The target was the Rap1a immunity protein domain-containing protein from Sphingopyxis.

Target sequence: MSVAAFLARAASVERLGPLALATPQGHRLKSEVIAAGKRYKARIDAQRKAGRKTTSCPPETGTLTPDQWLAHLRSYPAAARRSVSINTAFDALMKKRYPCPA

Starting nanobody, numbered sequentially along its chain: QVQLQESGGGLVQPGGSLRLSCAASGFFFDFTAMYWVRQAPEKGLEWVSTIRPFDDKTYYADSVKGRFTVSRDNAKNTLYLQMNSLKPEDAAQYYCAKNGDGPGSTDLAYRGQGTQVTVSS

Computed backbone of the complex, before any changes:
Amino acid sequence: MSVAAFLARAASVERLGPLALATPQGHRLKSEVIAAGKRYKARIDAQRKAGRKTTSCPPETGTLTPDQWLAHLRSYPAAARRSVSINTAFDALMKKRYPCPA
Amino acid sequence: QVQLQESGGGLVQPGGSLRLSCAASGFFFDFTAMYWVRQAPEKGLEWVSTIRPFDDKTYYADSVKGRFTVSRDNAKNTLYLQMNSLKPEDAAQYYCAKNGDGPGSTDLAYRGQGTQVTVSS
């Protein structure tokens, strides 16, 4: 799923009202974010198993909210949103939030 | 809106067991470090356990290691604390908590109302 596709679906879910993430449509979008996070973790684990420097360094104390996720997706220029997957966007968010020491 | 609600407290005899639950909403539970902390009367807040995001690695205070087990069900957005071999010194108000929303935040900005654990002789 692209960033553009996610944002379009999120806009449709937001029109369902203040409890939009509790709806079946909101749950489906949440599932896409969870899947992106699992793929991120699999990549980090593979890098560590190979003895390689990871692309980001998640701390013991991390958290993420839907507002933080949506703000990150909206930070992509509109022209780029079709070309960026939410998997790539999740990795970029983790690299931005949790950079490894130089 | 972050919401945390603890349940499962009660009265047990020394050596008994309880399982605490924490229902969570308003954040991506799978990507959030979750904590158990406790407060006995006239004492400060004591860290009990942590479960970290993504891989669910667990950490325990020395006073509870081997007796308490933290876990979570990401599908239900629920955190658990299994407490075995309870001692009188474990009696406290138990809270689940999460850190603040900032990158690298270590403060426990959010916690629920708590659930009371009483260990009586």
């Amino acid at each position: 799923m692209s960033v553009a596709a996610f944002l379009a679906r999120a806009a449709s879910v937001e029109r369902l009202g203040p409890l939009a993430l509790a709806t079946p449509q909101g749950h489906r979008l949440k599932s896409e974010v969870i899947a992106a996070g699992k793929r991120y973790k699999a990549r980090i684990d593979a890098q560590r198993k190979a003895g390689r420097k990871t692309t980001s360094c998640p701390p013991e104390t991390g958290t993420l909210t839907p507002d933080q996720w949506l703000a990150h997706l909206r930070s992509y220029p509109a022209a780029a949103r079709r070309s960026v997957s939410i998997n790539t966007a999740f990795d970029a968010l983790m690299k931005k939030r949790y950079p490894c020491p130089a | 809106q972050v919401q945390l609600q603890e349940s499962g407290g009660g009265l047990v005899q020394p050596g008994g067991s309880l399982r605490l639950s924490c229902a969570a909403s308003g954040f991506f539970f799978d990507f959030t470090a979750m904590y158990w902390v406790r407060q006995a009367p006239e004492k400060g807040l004591e860290w009990v356990s942590t479960i970290r995001p993504f891989d669910d690695k667990t950490y325990y205070a020395d006073s509870v290691k081997g007796r308490f087990t933290v876990s979570r069900d990401n599908a239900k957005n629920t955190l658990y604390l299994q407490m075995n071999s309870l001692k009188p010194e474990d009696a406290a108000q138990y809270y689940c908590a999460k850190n603040g929303d900032g990158p690298g935040s270590t403060d426990l900005a959010y916690r629920g109302q708590g659930t009371q654990v009483t260990v009586s002789s």

Every structure and binding outcome described here came from computation, not from experiment.

The first step, N99T in the binder's CDR3, was predicted to be harmless but no improvement, so the starting design remained the current lead. N99 had rested against target T61, whereas the shorter, branched threonine only grazed target T61 and T63. Binder D55 also lost its packing on target K41. Neither contact seemed to carry much weight.

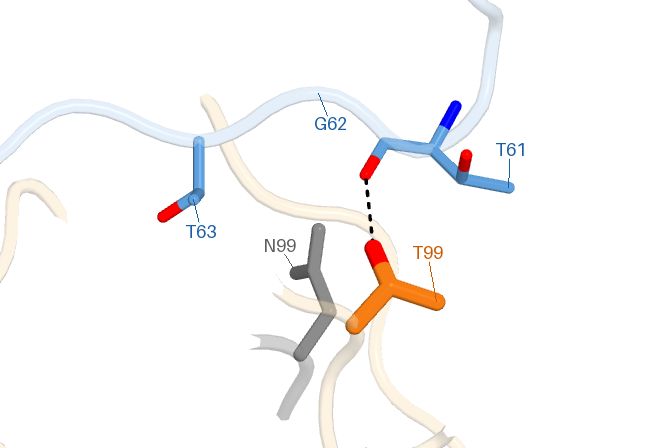
N99T beside target T61, G62 and T63, with the old side chain in gray, the new one in orange and target residues in blue. In every panel, a dashed line is a polar contact in that particular model; some don't hold up in repeat predictions, and the text doesn't count them.

G104Y, also in CDR3, outperformed the starting design in silico and became the current lead. Glycine had hardly reached target Y98, while tyrosine lay against both P59 and Y98, ring-shaped partners that suit an aromatic side chain. Nearby, binder P103 gained packing and a backbone hydrogen bond with target Y98, and binder D101 settled against target T65. In exchange, binder F54 left target G37 and Y40, and binder D55 left target K41. The benefit could have come from the new ring or from reshaping the loop.

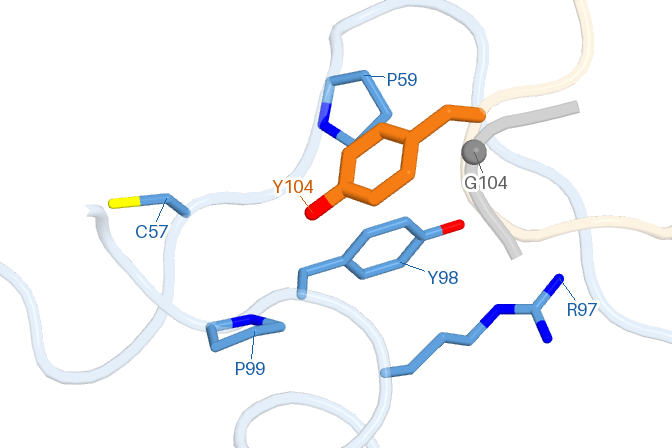
G104Y with target C57, P59, R97, Y98 and P99.

In CDR1, D30L was predicted to be very harmful and was dropped. D30 had packed against target I34, seemingly a good partner for leucine, yet the variant could not be placed reliably on the target. The aspartate's charge or polarity may have mattered, though no dependable contacts were available to show how.

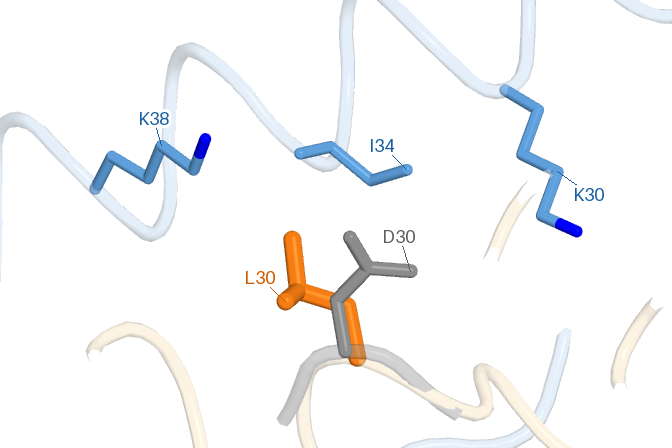
D30L with target K30, I34 and K38.

The CDR1 swap F28L underperformed the current lead in silico by a wide margin. F28 had nestled among target V33, L64, T65, P66 and W69, with a backbone-to-backbone hydrogen bond to L64. With leucine, no trustworthy binding arrangement emerged. A smaller side chain probably could not fill this largely hydrophobic pocket.

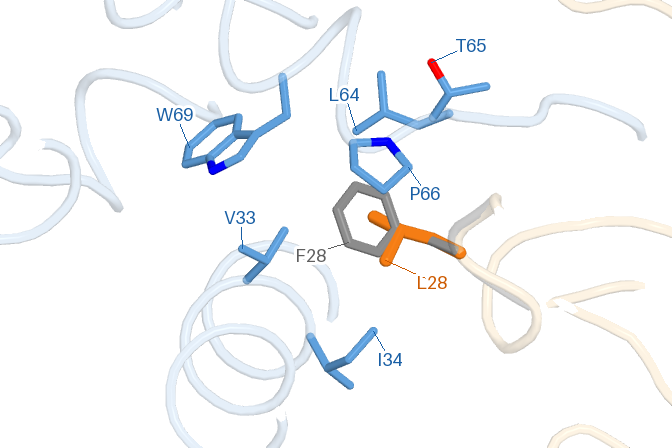
F28L laid onto the earlier design's pose, with target V33, I34, L64, T65, P66 and W69.

Back in CDR3, N99Y came out about level in silico and was not kept. In the current lead, N99 only brushed target T61 and T63. Tyrosine packed against T61, but binder A33, R52 and D101 lost their packing on target T61, E60 and T65, respectively. The local gain and the scattered losses may have cancelled out.

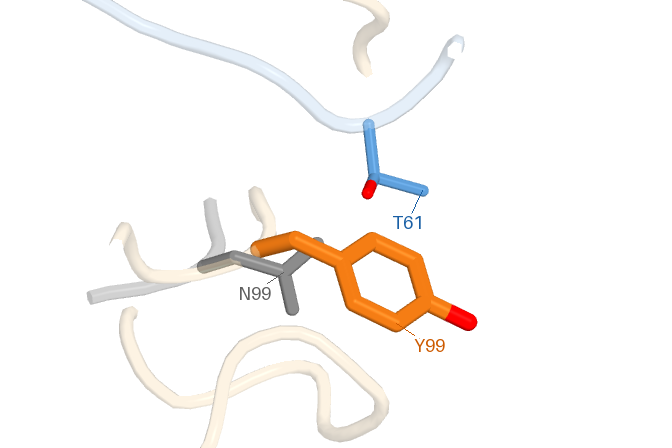
N99Y next to target T61.

The next step, F31Y in CDR1, was predicted to do severe harm. F31 had sat against target V33, I34, G37, L64 and F90, and the tyrosine variant had no convincing modelled complex. Tyrosine adds only a hydroxyl, so this nonpolar site likely lacked either room or a hydrogen-bonding partner for it. Phenylalanine stayed.

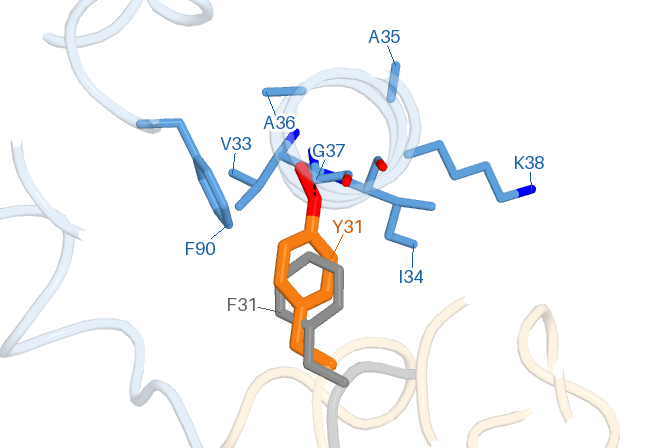
F31Y among target V33, I34, A35, A36, G37, K38 and F90.

With D30V in CDR1, the design underperformed badly in silico. Where aspartate had leaned on target I34, valine left the binder's placement uncertain. Two hydrophobic replacements had now been discarded, suggesting that a nonpolar neighbor was not reason enough to remove this acidic side chain.

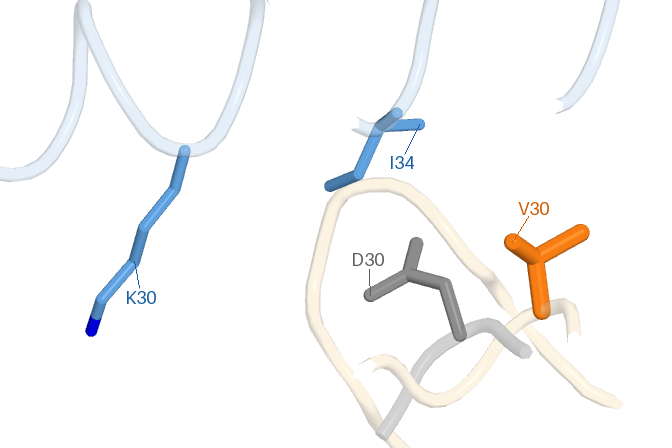
D30V near target K30 and I34.

Y59K, in CDR2, was predicted to be helpful and joined G104Y in the current lead. The tyrosine had by then only a glancing contact with target E60, whereas lysine formed a salt bridge with it. Binder R52 had paired with that glutamate from the start, and a further positive charge plausibly suited it. Binder F54 also regained target Y40 and binder T106 met target T61, although binder K98 stopped packing on target T63.

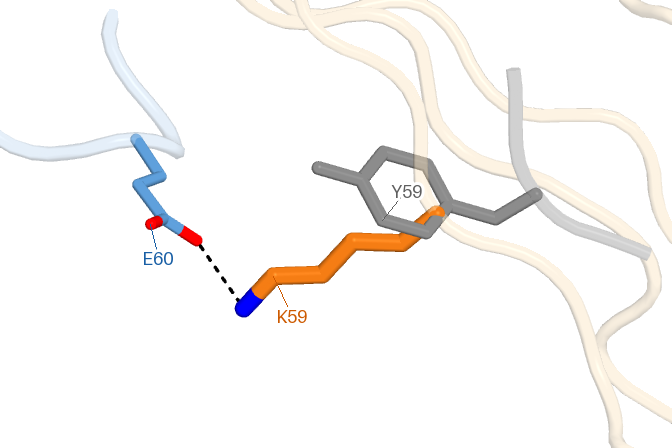
Y59K beside target E60.

The CDR3 swap Y104N was predicted to be harmless, and with no gain the current lead kept its tyrosine. Asparagine made no lasting target contact, giving up the packing on P59 and Y98. Binder P103 lost its hydrogen bond to target Y98, while binder K98 returned to target T63. Since the ring was dispensable here, the earlier benefit of G104Y may have owed more to replacing a flexible glycine than to aromatic packing.

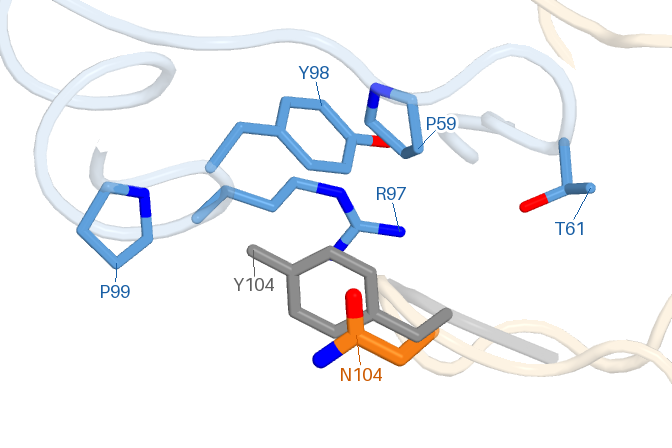
Y104N with target P59, T61, R97, Y98 and P99.

A33N, in CDR1, greatly underperformed in silico and was set aside. Alanine had fitted against target T61 while its backbone hydrogen-bonded to that of target G62. Asparagine traded both for a hydrogen bond to the backbone of target E60. Binder N99 gained one to the backbone of target T61, but binder T32, R52 and F54 lost packing on target T63, E60 and Y40, respectively. The larger side chain probably disturbed a close fit to this target loop.

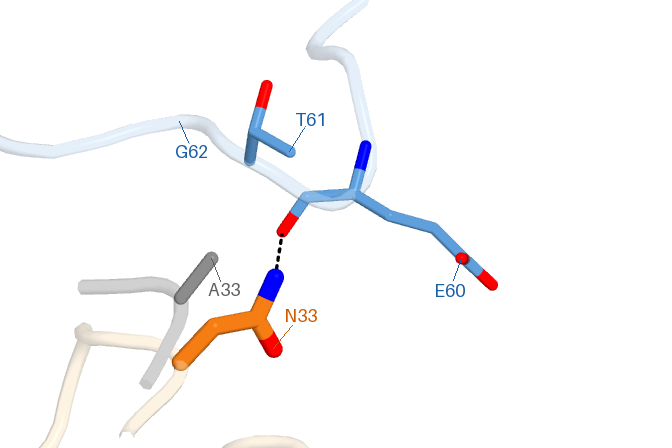
A33N alongside target E60, T61 and G62.

F28L was then tried on the lead carrying Y59K, and the prediction was strongly harmful. This time the complex could be modelled. Leucine kept the backbone hydrogen bond to target L64 and still touched L64, T65 and P66, but no longer reached V33 or W69. That supported the idea that the phenyl ring was needed to span the pocket.

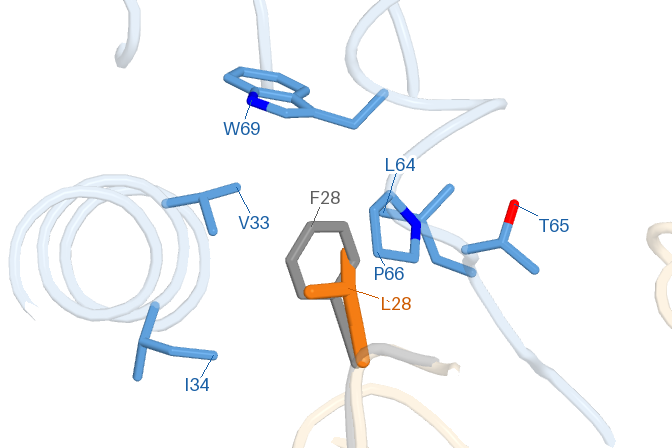
F28L among target V33, I34, L64, T65, P66 and W69.

In CDR3, G100Q underperformed the current lead heavily in silico. Glycine had just skimmed target T63, and glutamine found no stable partner. Binder D101 gained a salt bridge with target R97 but came off target T65, binder A33 lost its backbone bond to target G62, and binder F54 left target Y40. Glycine's small size or backbone freedom may have allowed a loop shape that other contacts relied on, and it was retained.

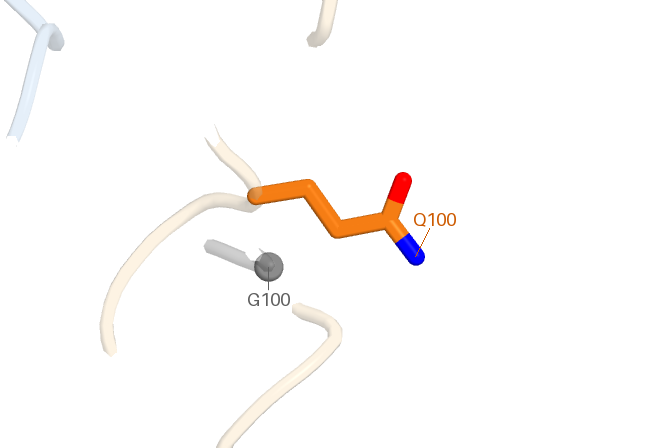
G100Q, with no target residue close enough to be drawn.

The prediction for Y35W, in CDR1, was very harmful, leaving the current lead unchanged. Tyrosine had lain at the fringe of target E60 and T61, and tryptophan packed on T61. Binder N99 gained a hydrogen bond to that threonine's backbone, while binder T106 lost its packing there. These modest changes did not explain so large a drop.

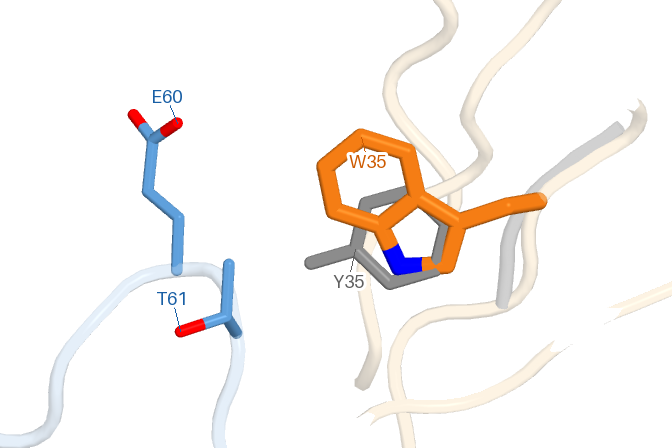
Y35W near target E60 and T61.

G102R, in CDR3, outperformed the current lead in silico and was carried forward. Glycine had made marginal contact with target T63 and R97, and arginine merely grazed R97. The gains lay elsewhere: binder K98 packed on target T63 again, and binder N99 hydrogen-bonded to the backbone of target T61. The effect was perhaps indirect, through loop shape, although that same hydrogen bond had also appeared in variants that underperformed.

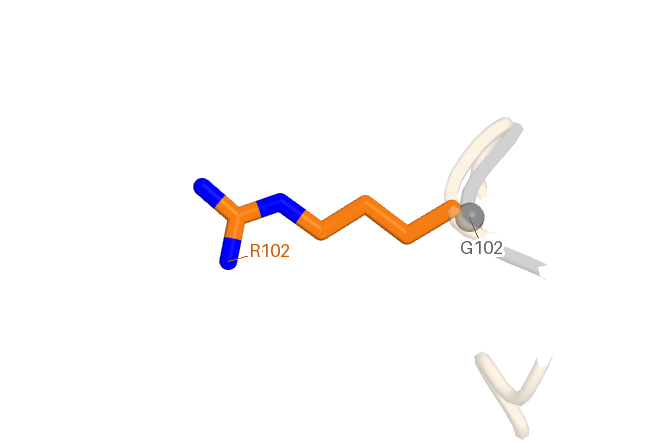
G102R, with no target residue within drawing distance.

T106R, further along CDR3, made no appreciable difference in silico and was not adopted. Arginine packed against target T61 just as threonine had, and its charge found no partner. The position seemed tolerant of a much longer side chain.

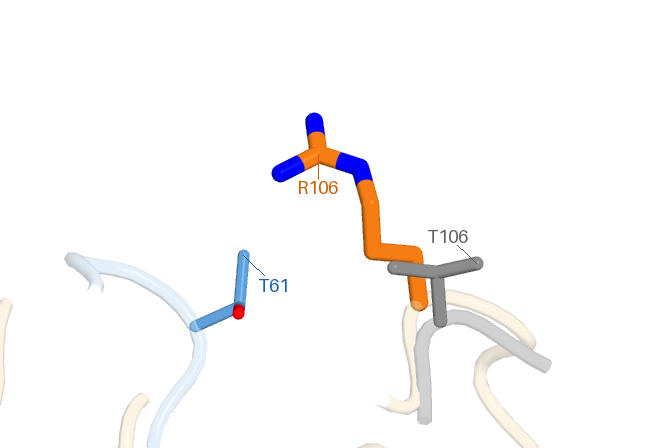
T106R next to target T61.

In CDR1, F28W was predicted to be highly harmful and was rejected. Tryptophan kept all of phenylalanine's packing partners and added target K30, but lost the backbone hydrogen bond to target L64. Binder F31, T32 and P53 came away from target G37, T63 and E60, respectively. Although binder D30 gained a salt bridge with target K30, like charges drew together: binder R52 near target R48, and binder D55 near target D45. The bulkier ring probably shifted the whole binder.

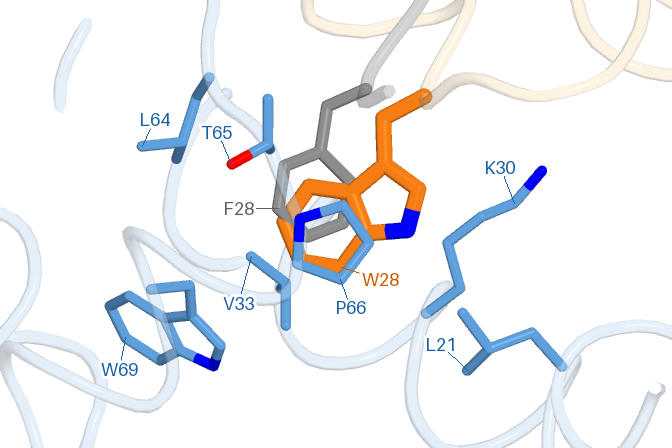
F28W with target L21, K30, V33, L64, T65, P66 and W69.

The best design overall combined Y59K, G102R and G104Y. It far outperformed the starting nanobody in silico, and its interface was predicted with confidence.

Final sequence: QVQLQESGGGLVQPGGSLRLSCAASGFFFDFTAMYWVRQAPEKGLEWVSTIRPFDDKTKYADSVKGRFTVSRDNAKNTLYLQMNSLKPEDAAQYYCAKNGDRPYSTDLAYRGQGTQVTVSS

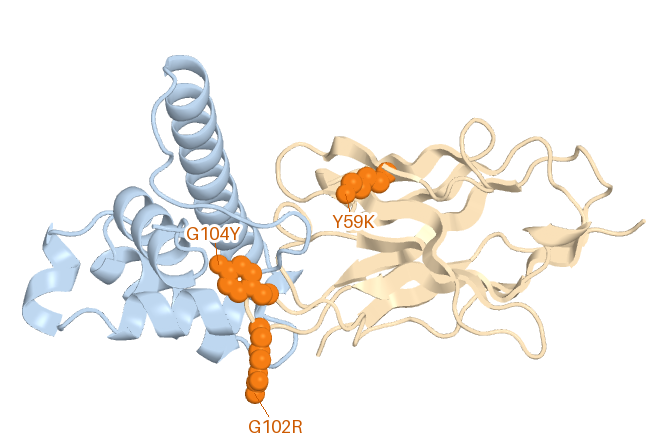
The whole final complex, with the target in pale blue, the binder in pale orange and the side chains that differ from the start as orange spheres.

Taken together, the predictions favored a closely fitted CDR1. Phenylalanines at binder positions 28 and 31 covered the target's hydrophobic patch around V33, I34, L64, W69 and F90. Aspartate was preferred at binder position 30, and a small alanine at 33 lay close to target T61 and G62. In CDR2, the predictions favored positive charge facing target E60, supplied by binder R52 and K59, while binder F54, which was never varied, covered the target helix at G37, Y40 and K41.

In CDR3, they favored keeping glycine at 100 while replacing those at 102 and 104, in the stretch that met target R97 and Y98. Arginine served at 102, and tyrosine or asparagine at 104, while binder positions 99 and 106 accepted the swaps tried without benefit. The changes to avoid in the binder, by these predictions, were a smaller or larger side chain at 28, a hydrophobic one at 30, a hydroxyl on the ring at 31, and added bulk at 33, 35 or 100. New side-chain contacts did not rescue designs that had lost a backbone hydrogen bond to target G62 or L64.